# Minibinder swaps against a Natrinema Halobacterial output domain-containing protein

The target is a Halobacterial output domain-containing protein from Natrinema.

Target sequence: MTGNDSSSTTNSRDDDSAGGFYTVHCDWNSTDSPSSAVVRAVADVTGRDVTAIQPLYEAIDPDALDRFLTHGKASARPRMLSFRFEHCDVTVDAEGRIDIKRLE

Starting binder: PPLSSLTITSKKGRTLTLEFEDLVIFDSNGKPIYGEDYPISDYKGGYIILDANGNVTYSYDEDDEDEKDQLETIVELLKHLLQ

In silico complex, binder last:
């Protein structure tokens, strides 16, 4: 008597999952900027000191990233962008969400 | 409402994906890369031109400050990606 467990897929995930997927929430209305929050989150995810991480500007213009996510009026759809940084796929949106997927 | 997503990979391997709406990006031939398919000559809103060499230009309605700010910011992201 086997196979009656349709939930046999083991999909337990957390911020430190084996799949390397992490989510952080920030408040762009506070003193946090999207660019500084991304660097801090990637440092935490990779276990590296922020001074050891390559400059963010090598992946994306940090000032333009900040303006894209924090300036202008809210639209029907929140703005978001994704880019590769420090061997991670990083997605950031105007609502304060940062998703980080480690690629290795 | 439909989402528009554009992914650009530079020759150096940098990748940027943007999700936004109410913006059209044309190639140097005036063909939409993204957005609704109609001639650039008939389009009245703000738009970006991205050519195959990575040059980025834009046009906007002078009286729409939010559109101008959005376009300039997107152009800065694209220029940085493609340099």
């Amino acid at each position: 008597m086997t196979g009656n467990d349709s939930s046999s897929t083991t999909n337990s995930r957390d911020d430190d999952s084996a799949g390397g997927f992490y989510t952080v929430h920030c408040d762009w209305n506070s003193t946090d900027s999207p660019s500084s929050a991304v660097v801090r989150a990637v440092a935490d995810v990779t276990g590296r000191d922020v001074t050891a991480i390559q400059p963010l500007y090598e992946a994306i213009d940090p000032d333009a990233l900040d303006r894209f996510l924090t300036h202008g009026k809210a639209s029907a759809r929140p703005r978001m962008l994704s880019f590769r940084f420090e061997h991670c796929d990083v997605t950031v949106d105007a609502e304060g969400r940062i998703d980080i997927k480690r690629l290795e | 409402p439909p989402l528009s997503s554009l992914t650009i990979t530079s020759k150096k391997g940098r990748t940027l994906t943007l999700e936004f709406e109410d913006l059209v990006i044309f190639d140097s031939n005036g063909k939409p890369i993204y957005g609704e398919d109609y001639p650039i000559s008939d389009y009245k809103g703000g738009y970006i031109i991205l050519d195959a060499n990575g040059n980025v230009t834009y046009s906007y309605d002078e009286d729409d400050e939010d559109e101008k700010d959005q376009l300039e910011t997107i152009v800065e992201l694209l220029k940085h990606l493609l340099q």

All structures and binding effects described here are computed predictions, not measurements.

## The binder's helix and second strand

Trial 1 is T17Y/L77K. Binder T17, in the second strand, pairs its backbone with target S82, and L77, in the helix, rests on target I60, A64 and F68. The predicted outcome is a gain in binding, and the variant becomes the incumbent.

The pose shifts. Y17 keeps the backbone pairing and adds packing against target S82. K77 hydrogen-bonds to the backbones of target F68, H71 and A76 while lying against F68 and H71. Lysine may suit this spot because its amine can reach carbonyls near the end of a target helix, though neither swap is tested alone.

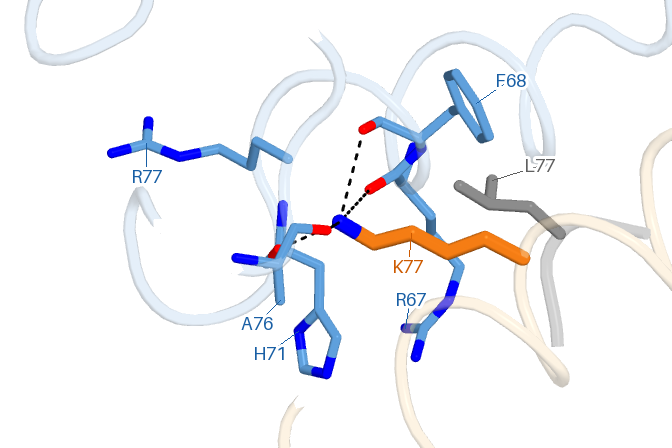
L77K near target R67, F68, H71, A76 and R77, with the old binder overlaid on the new pose, the old side chain gray, the new one orange and target residues blue. The close-ups each come from a single predicted structure, whose polar contacts are dashed; the description keeps to bonds found in a majority of the models.

Trial 2 makes D66E/D69E/E76D in the helix. Binder D66 grazes target K73, while D69 and E76 have no stable partner in the incumbent. With these swaps, predicted binding goes up sharply, and all three are carried forward.

E66 only brushes target S75, and the other two still make no lasting contact, so their own contacts do not explain the gain. Elsewhere, binder F20 now packs against target R77, and E21 and D22 form backbone hydrogen bonds with it. This extension of the strand pairing may account for the improvement.

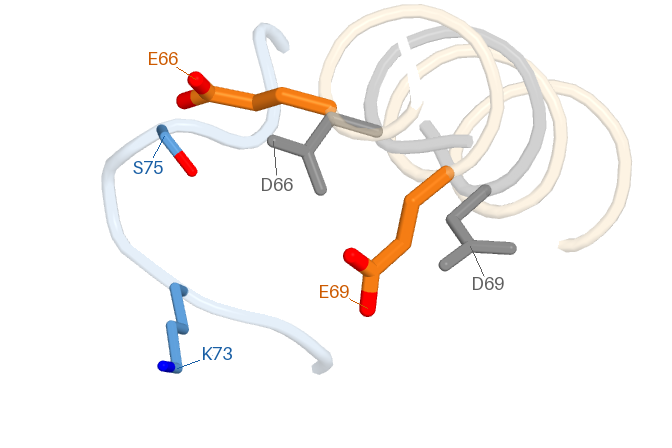
D66E and D69E, shown with target K73 and S75.

## Contacts around target E58 to F68

Trial 3 is R14T/L16V/E66I. Binder R14 hydrogen-bonds to the backbone of target E58 and lies against E58 and A59. L16 contacts target I60, and E66 skims target S75. The predicted verdict is severe impairment, so the incumbent stays.

T14 bonds to the backbone of target A59 instead, V16 moves to target L81, and I66 grazes target K73. Binder E21 and D22 lose their bonds to target R77, and E21 loses a salt bridge to target R79. The shorter side chains may reseat the strand at the expense of its far end.

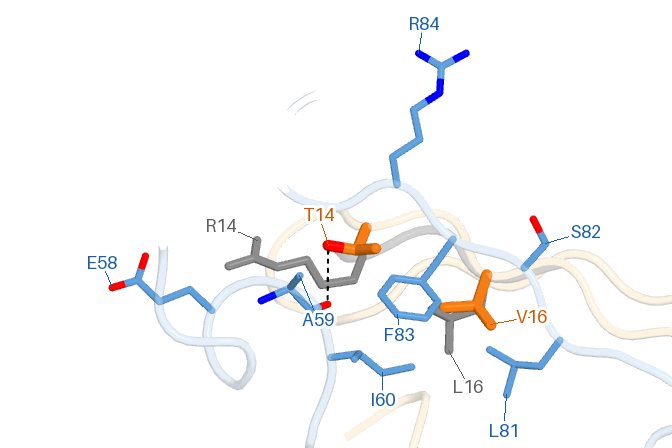
R14T and L16V, shown with target E58, A59, I60 and L81 through R84.

Trial 4, R14K/K77L/H80I, again replaces the residue on target E58 and A59. Binder K77 now bonds to the backbones of target R67, F68 and H71, and H80 leans on target A64 and R67. The modelled complex seems much more loosely bound.

K14 hardly reaches its partners, L77 packs on target A64, R67 and F68, and I80 sits against target D61. The bonds from binder E21 and D22 to target R77 disappear. Leucine cannot replace the lysine's hydrogen bonds, which plausibly contributes to the loss.

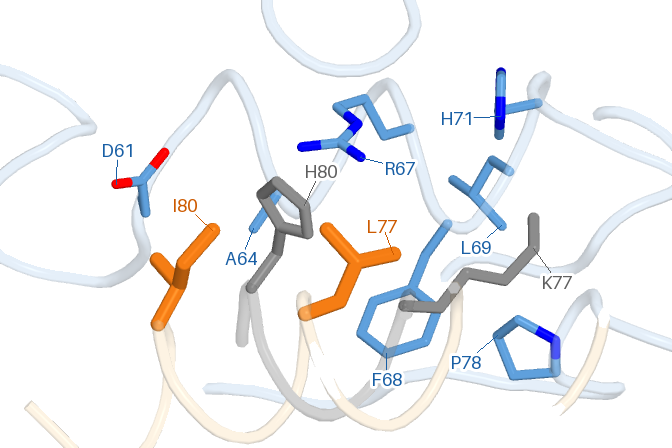
K77L and H80I, shown with target D61, A64, R67, F68, H71 and P78.

## The pairing strand and its neighbors

Trial 5 is R14A/E19R/E21I. Besides removing the arginine at target E58, it replaces two binder glutamates that form salt bridges with target R79. E19 also pairs with the backbones of target R79 and M80, and E21 with that of target R77. Placed in the incumbent, the swaps shift predicted binding very unfavorably.

No reliable pose emerges, so new contacts cannot be assigned. Removing both acids and placing a positive charge beside target R79 is a likely cause.

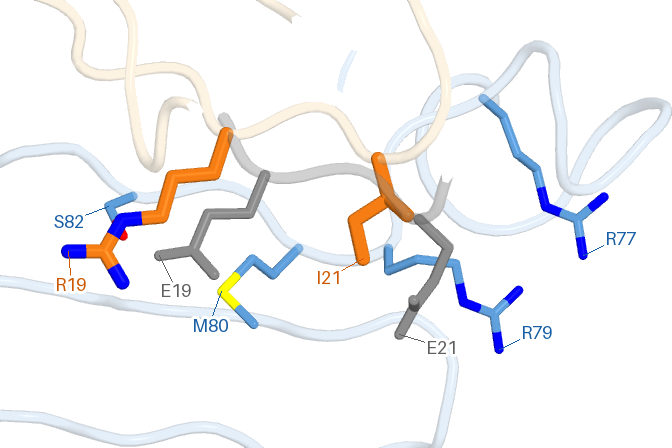
E19R and E21I, shown with target R77, R79, M80 and S82.

Trial 6 is Y17N/F20L/L81W. Binder Y17 lies along target S82, and F20 contacts target F68, R77 and P78. Binder L81 meets target A64, F68 and the target's own L81. The predicted interaction suffers greatly.

The variant's placement is uncertain. Tryptophan may crowd the nonpolar patch while the smaller residues leave gaps along the strand, but these effects cannot be separated.

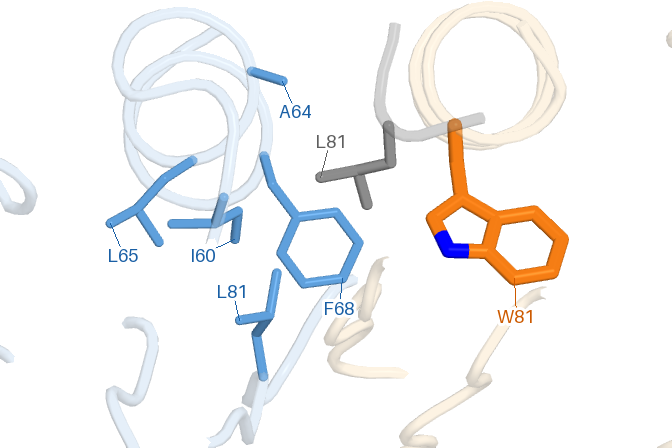
L81W overlaid on the incumbent's pose, with target I60, A64, L65, F68 and L81.

Trial 7 is D22L/D76E. Binder D22, in the loop after the strand, bonds through its backbone to target R77, and D76 has no steady partner. The computed outcome is a large loss of binding.

The model gives no dependable arrangement. Leucine could make the same backbone bond, so the old contacts do not explain the loss. Loop shape or the removal of an acid near target R77 may matter, as may undoing one of the trial 2 swaps.

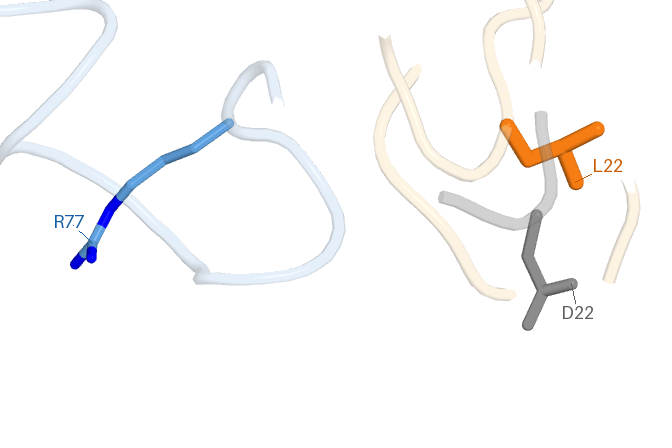
D22L, shown with target R77.

Trial 8 is T15I/L16Y/I74F. Binder T15 lightly touches target S82 and F83, L16 rests on target I60, and I74 on target R77. With these swaps, predicted binding goes down steeply.

No trustworthy pose is found. Aromatic rings may be too bulky for the spaces that leucine and isoleucine fill.

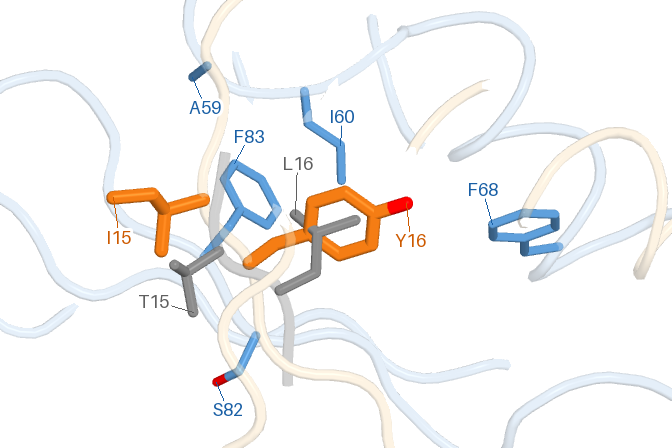
L16Y and T15I, shown with target A59, I60, F68, S82 and F83.

Trial 9, R14W/E19M/D22Q, replaces the binder residues that engage target E58, R79 and R77, respectively. The expected verdict is strong impairment.

The binding geometry is unresolved. Methionine cannot form the salt bridge to target R79, and glutamine removes another nearby negative charge. Either could contribute, as could the bulky tryptophan.

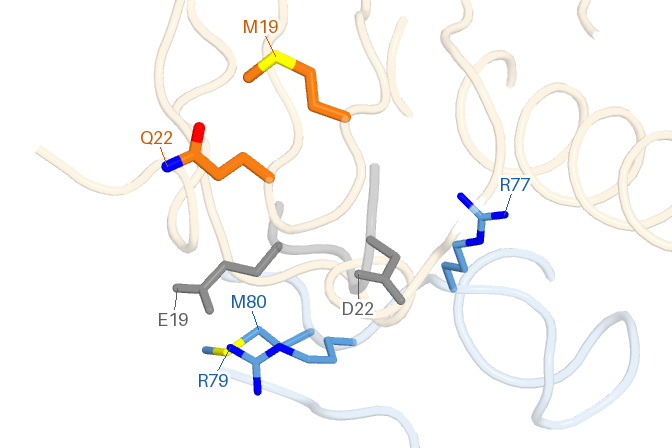
E19M and D22Q overlaid on the incumbent's pose, with target R77, R79 and M80.

## Contacts around target S75 to M80

Trial 10 is E67Q/Q70L, both in the helix. Binder E67 forms a salt bridge with target R77, and Q70 hydrogen-bonds to target S75 and R77. In the prediction, the complex seems far more loosely bound.

There is no credible pose to inspect. Glutamine lacks the charge and leucine lacks a polar side chain, which suggests that the helix needs its polar hold on this target loop.

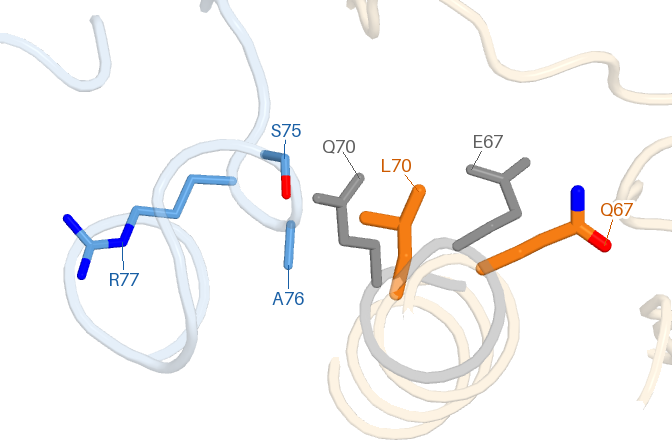
Q70L and E67Q, shown with target S75, A76 and R77.

Trial 11 is R14Y/E19Y. Binder R14 sits on target E58 and A59, and E19 on target R79 and M80. The pair shifts computed binding very unfavorably.

The binder is not placed with confidence. Tyrosine can hydrogen-bond, but it supplies neither original charge and may fit these sites less well than the flexible side chains.

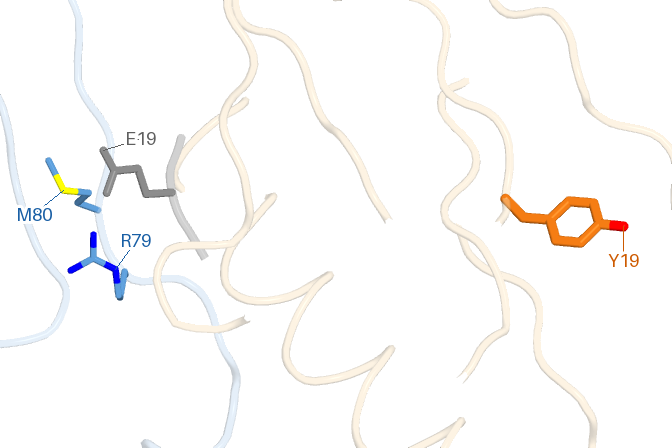
E19Y overlaid on the incumbent's pose, with target R79 and M80.

Trial 12 is E19N/L23M. Binder E19 bridges to target R79, whereas L23, in the loop, only skims target R77. The modelled interaction suffers heavily.

The pose is again uncertain. Because L23 makes so little contact, losing the charge at position 19 is the likelier cause, although it is not isolated.

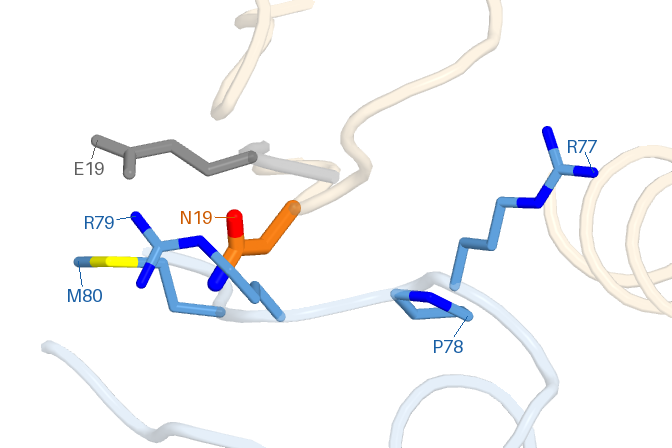
E19N overlaid on the incumbent's pose, with target R77, P78, R79 and M80.

Trial 13 is F20G/E21S/E66D. Binder F20 packs against target F68, R77 and P78, E21 engages target R77 and R79, and E66 grazes target S75. The predicted outcome is a major loss of binding.

No well-defined complex results. Glycine removes the ring and tends to loosen a strand, while serine gives up the salt bridge. Together they probably undermine this end of the pairing.

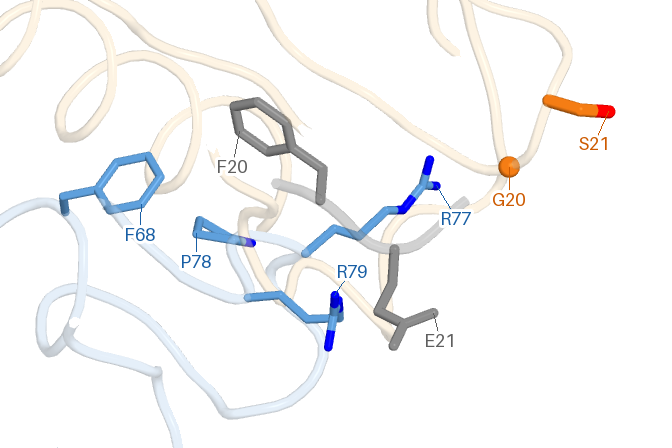
E21S and F20G overlaid on the incumbent's pose, with target F68, R77, P78 and R79.

Trial 14, E19W/F20V, replaces the binder's acid at target R79 and the adjacent ring on target F68 and P78. If these swaps are made, expected binding drops sharply.

The placement remains unreliable. Valine favors strands but, like leucine and glycine before it, may fill too little of the ring's space. The acid is lost at the same time.

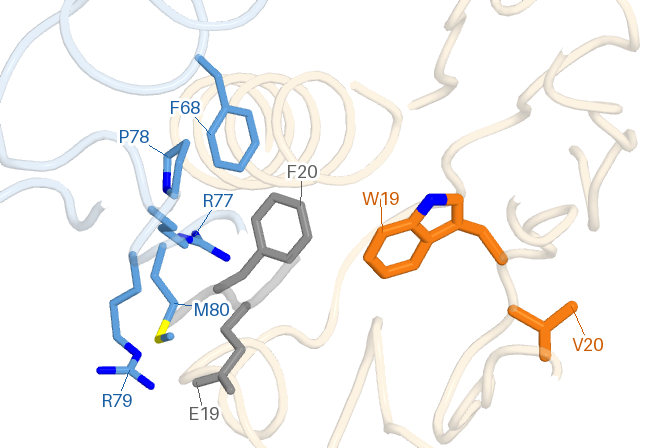
E19W and F20V overlaid on the incumbent's pose, with target F68 and R77 through M80.

Trial 15 is E19D/Q70Y/K77F. Binder E19 pairs with target R79 and M80, Q70 bonds to target S75 and R77, and K77 to the backbones of target R67, F68 and H71. The computed verdict is severe impairment.

D19 keeps both the backbone pairing and the salt bridge. Y70 lies against target S75 and A76, and F77 against target F68, but neither retains the old hydrogen bonds. Binder E21 also loses its bonds to target R77 and R79. The helix swaps therefore look more costly than the shorter acid.

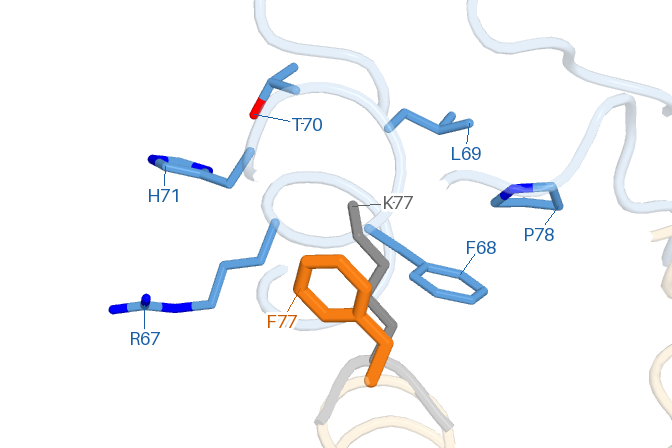
K77F, shown with target R67 through H71 and P78.

## The patch at target A64 and F68

Trial 16 is R14K/L81Y. Binder R14 holds target E58 and A59, and binder L81 contacts target A64, F68 and L81. The predicted complex seems about as tightly bound as before, and the incumbent is retained.

K14 reproduces the arginine's contacts, so it is unlikely to explain the trial 4 loss alone. Y81 keeps target A64 and F68 but leaves target L81. Binder L16 and L18 gain packing, which may offset the bonds that binder E21, D22 and E67 lose with target R77.

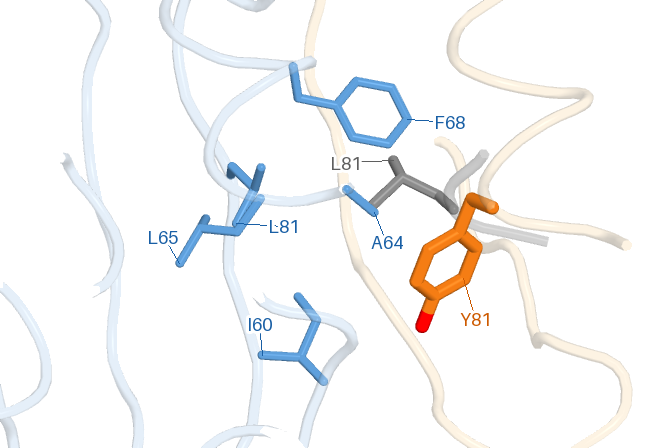
L81Y, shown with target I60, A64, L65, F68 and L81.

## What the predictions favor

The best design comes from trial 2 and carries T17Y/D66E/D69E/E76D/L77K. It has a confidently modelled interface and is predicted to bind far better than the starting binder.

Final binder: PPLSSLTITSKKGRTLYLEFEDLVIFDSNGKPIYGEDYPISDYKGGYIILDANGNVTYSYDEDDEEEKEQLETIVDKLKHLLQ

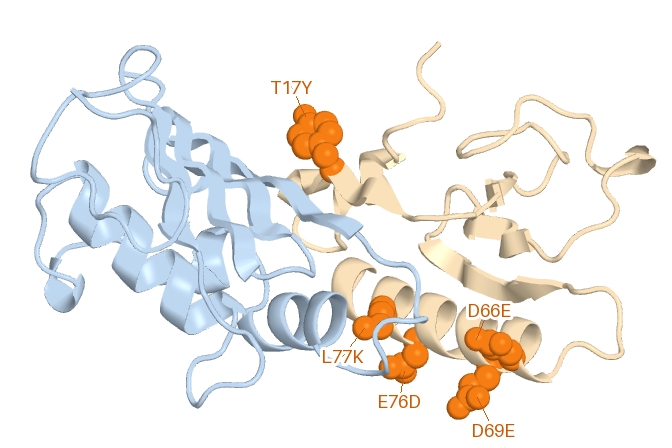
The final complex, with the target pale blue, the binder pale orange and side chains that differ from the start as orange spheres.

The predictions favor a binder strand, with its following loop, that pairs along the target from S82 to R77. Acids at binder positions 19 and 21 complement target R79. Binder E67, Q70 and the backbone of D22 hold target R77, and K77 reaches the backbones of target R67, F68 and H71. Binder position 14 suits arginine, or apparently lysine, against target E58 and A59.

Nonpolar packing comes from binder L16 on target I60 and from L18, F20 and L81 around target F68, with tyrosine apparently tolerated at position 81. Binder Y17, I74 and H80 add contacts at target S82, R77 and A64, respectively.

The predictions disfavor removing the acids that face the target's arginines, shrinking binder F20, resizing L16, or replacing Q70 and K77 with hydrophobic or aromatic side chains. Every trial combines swaps, so these preferences remain inferences about individual positions.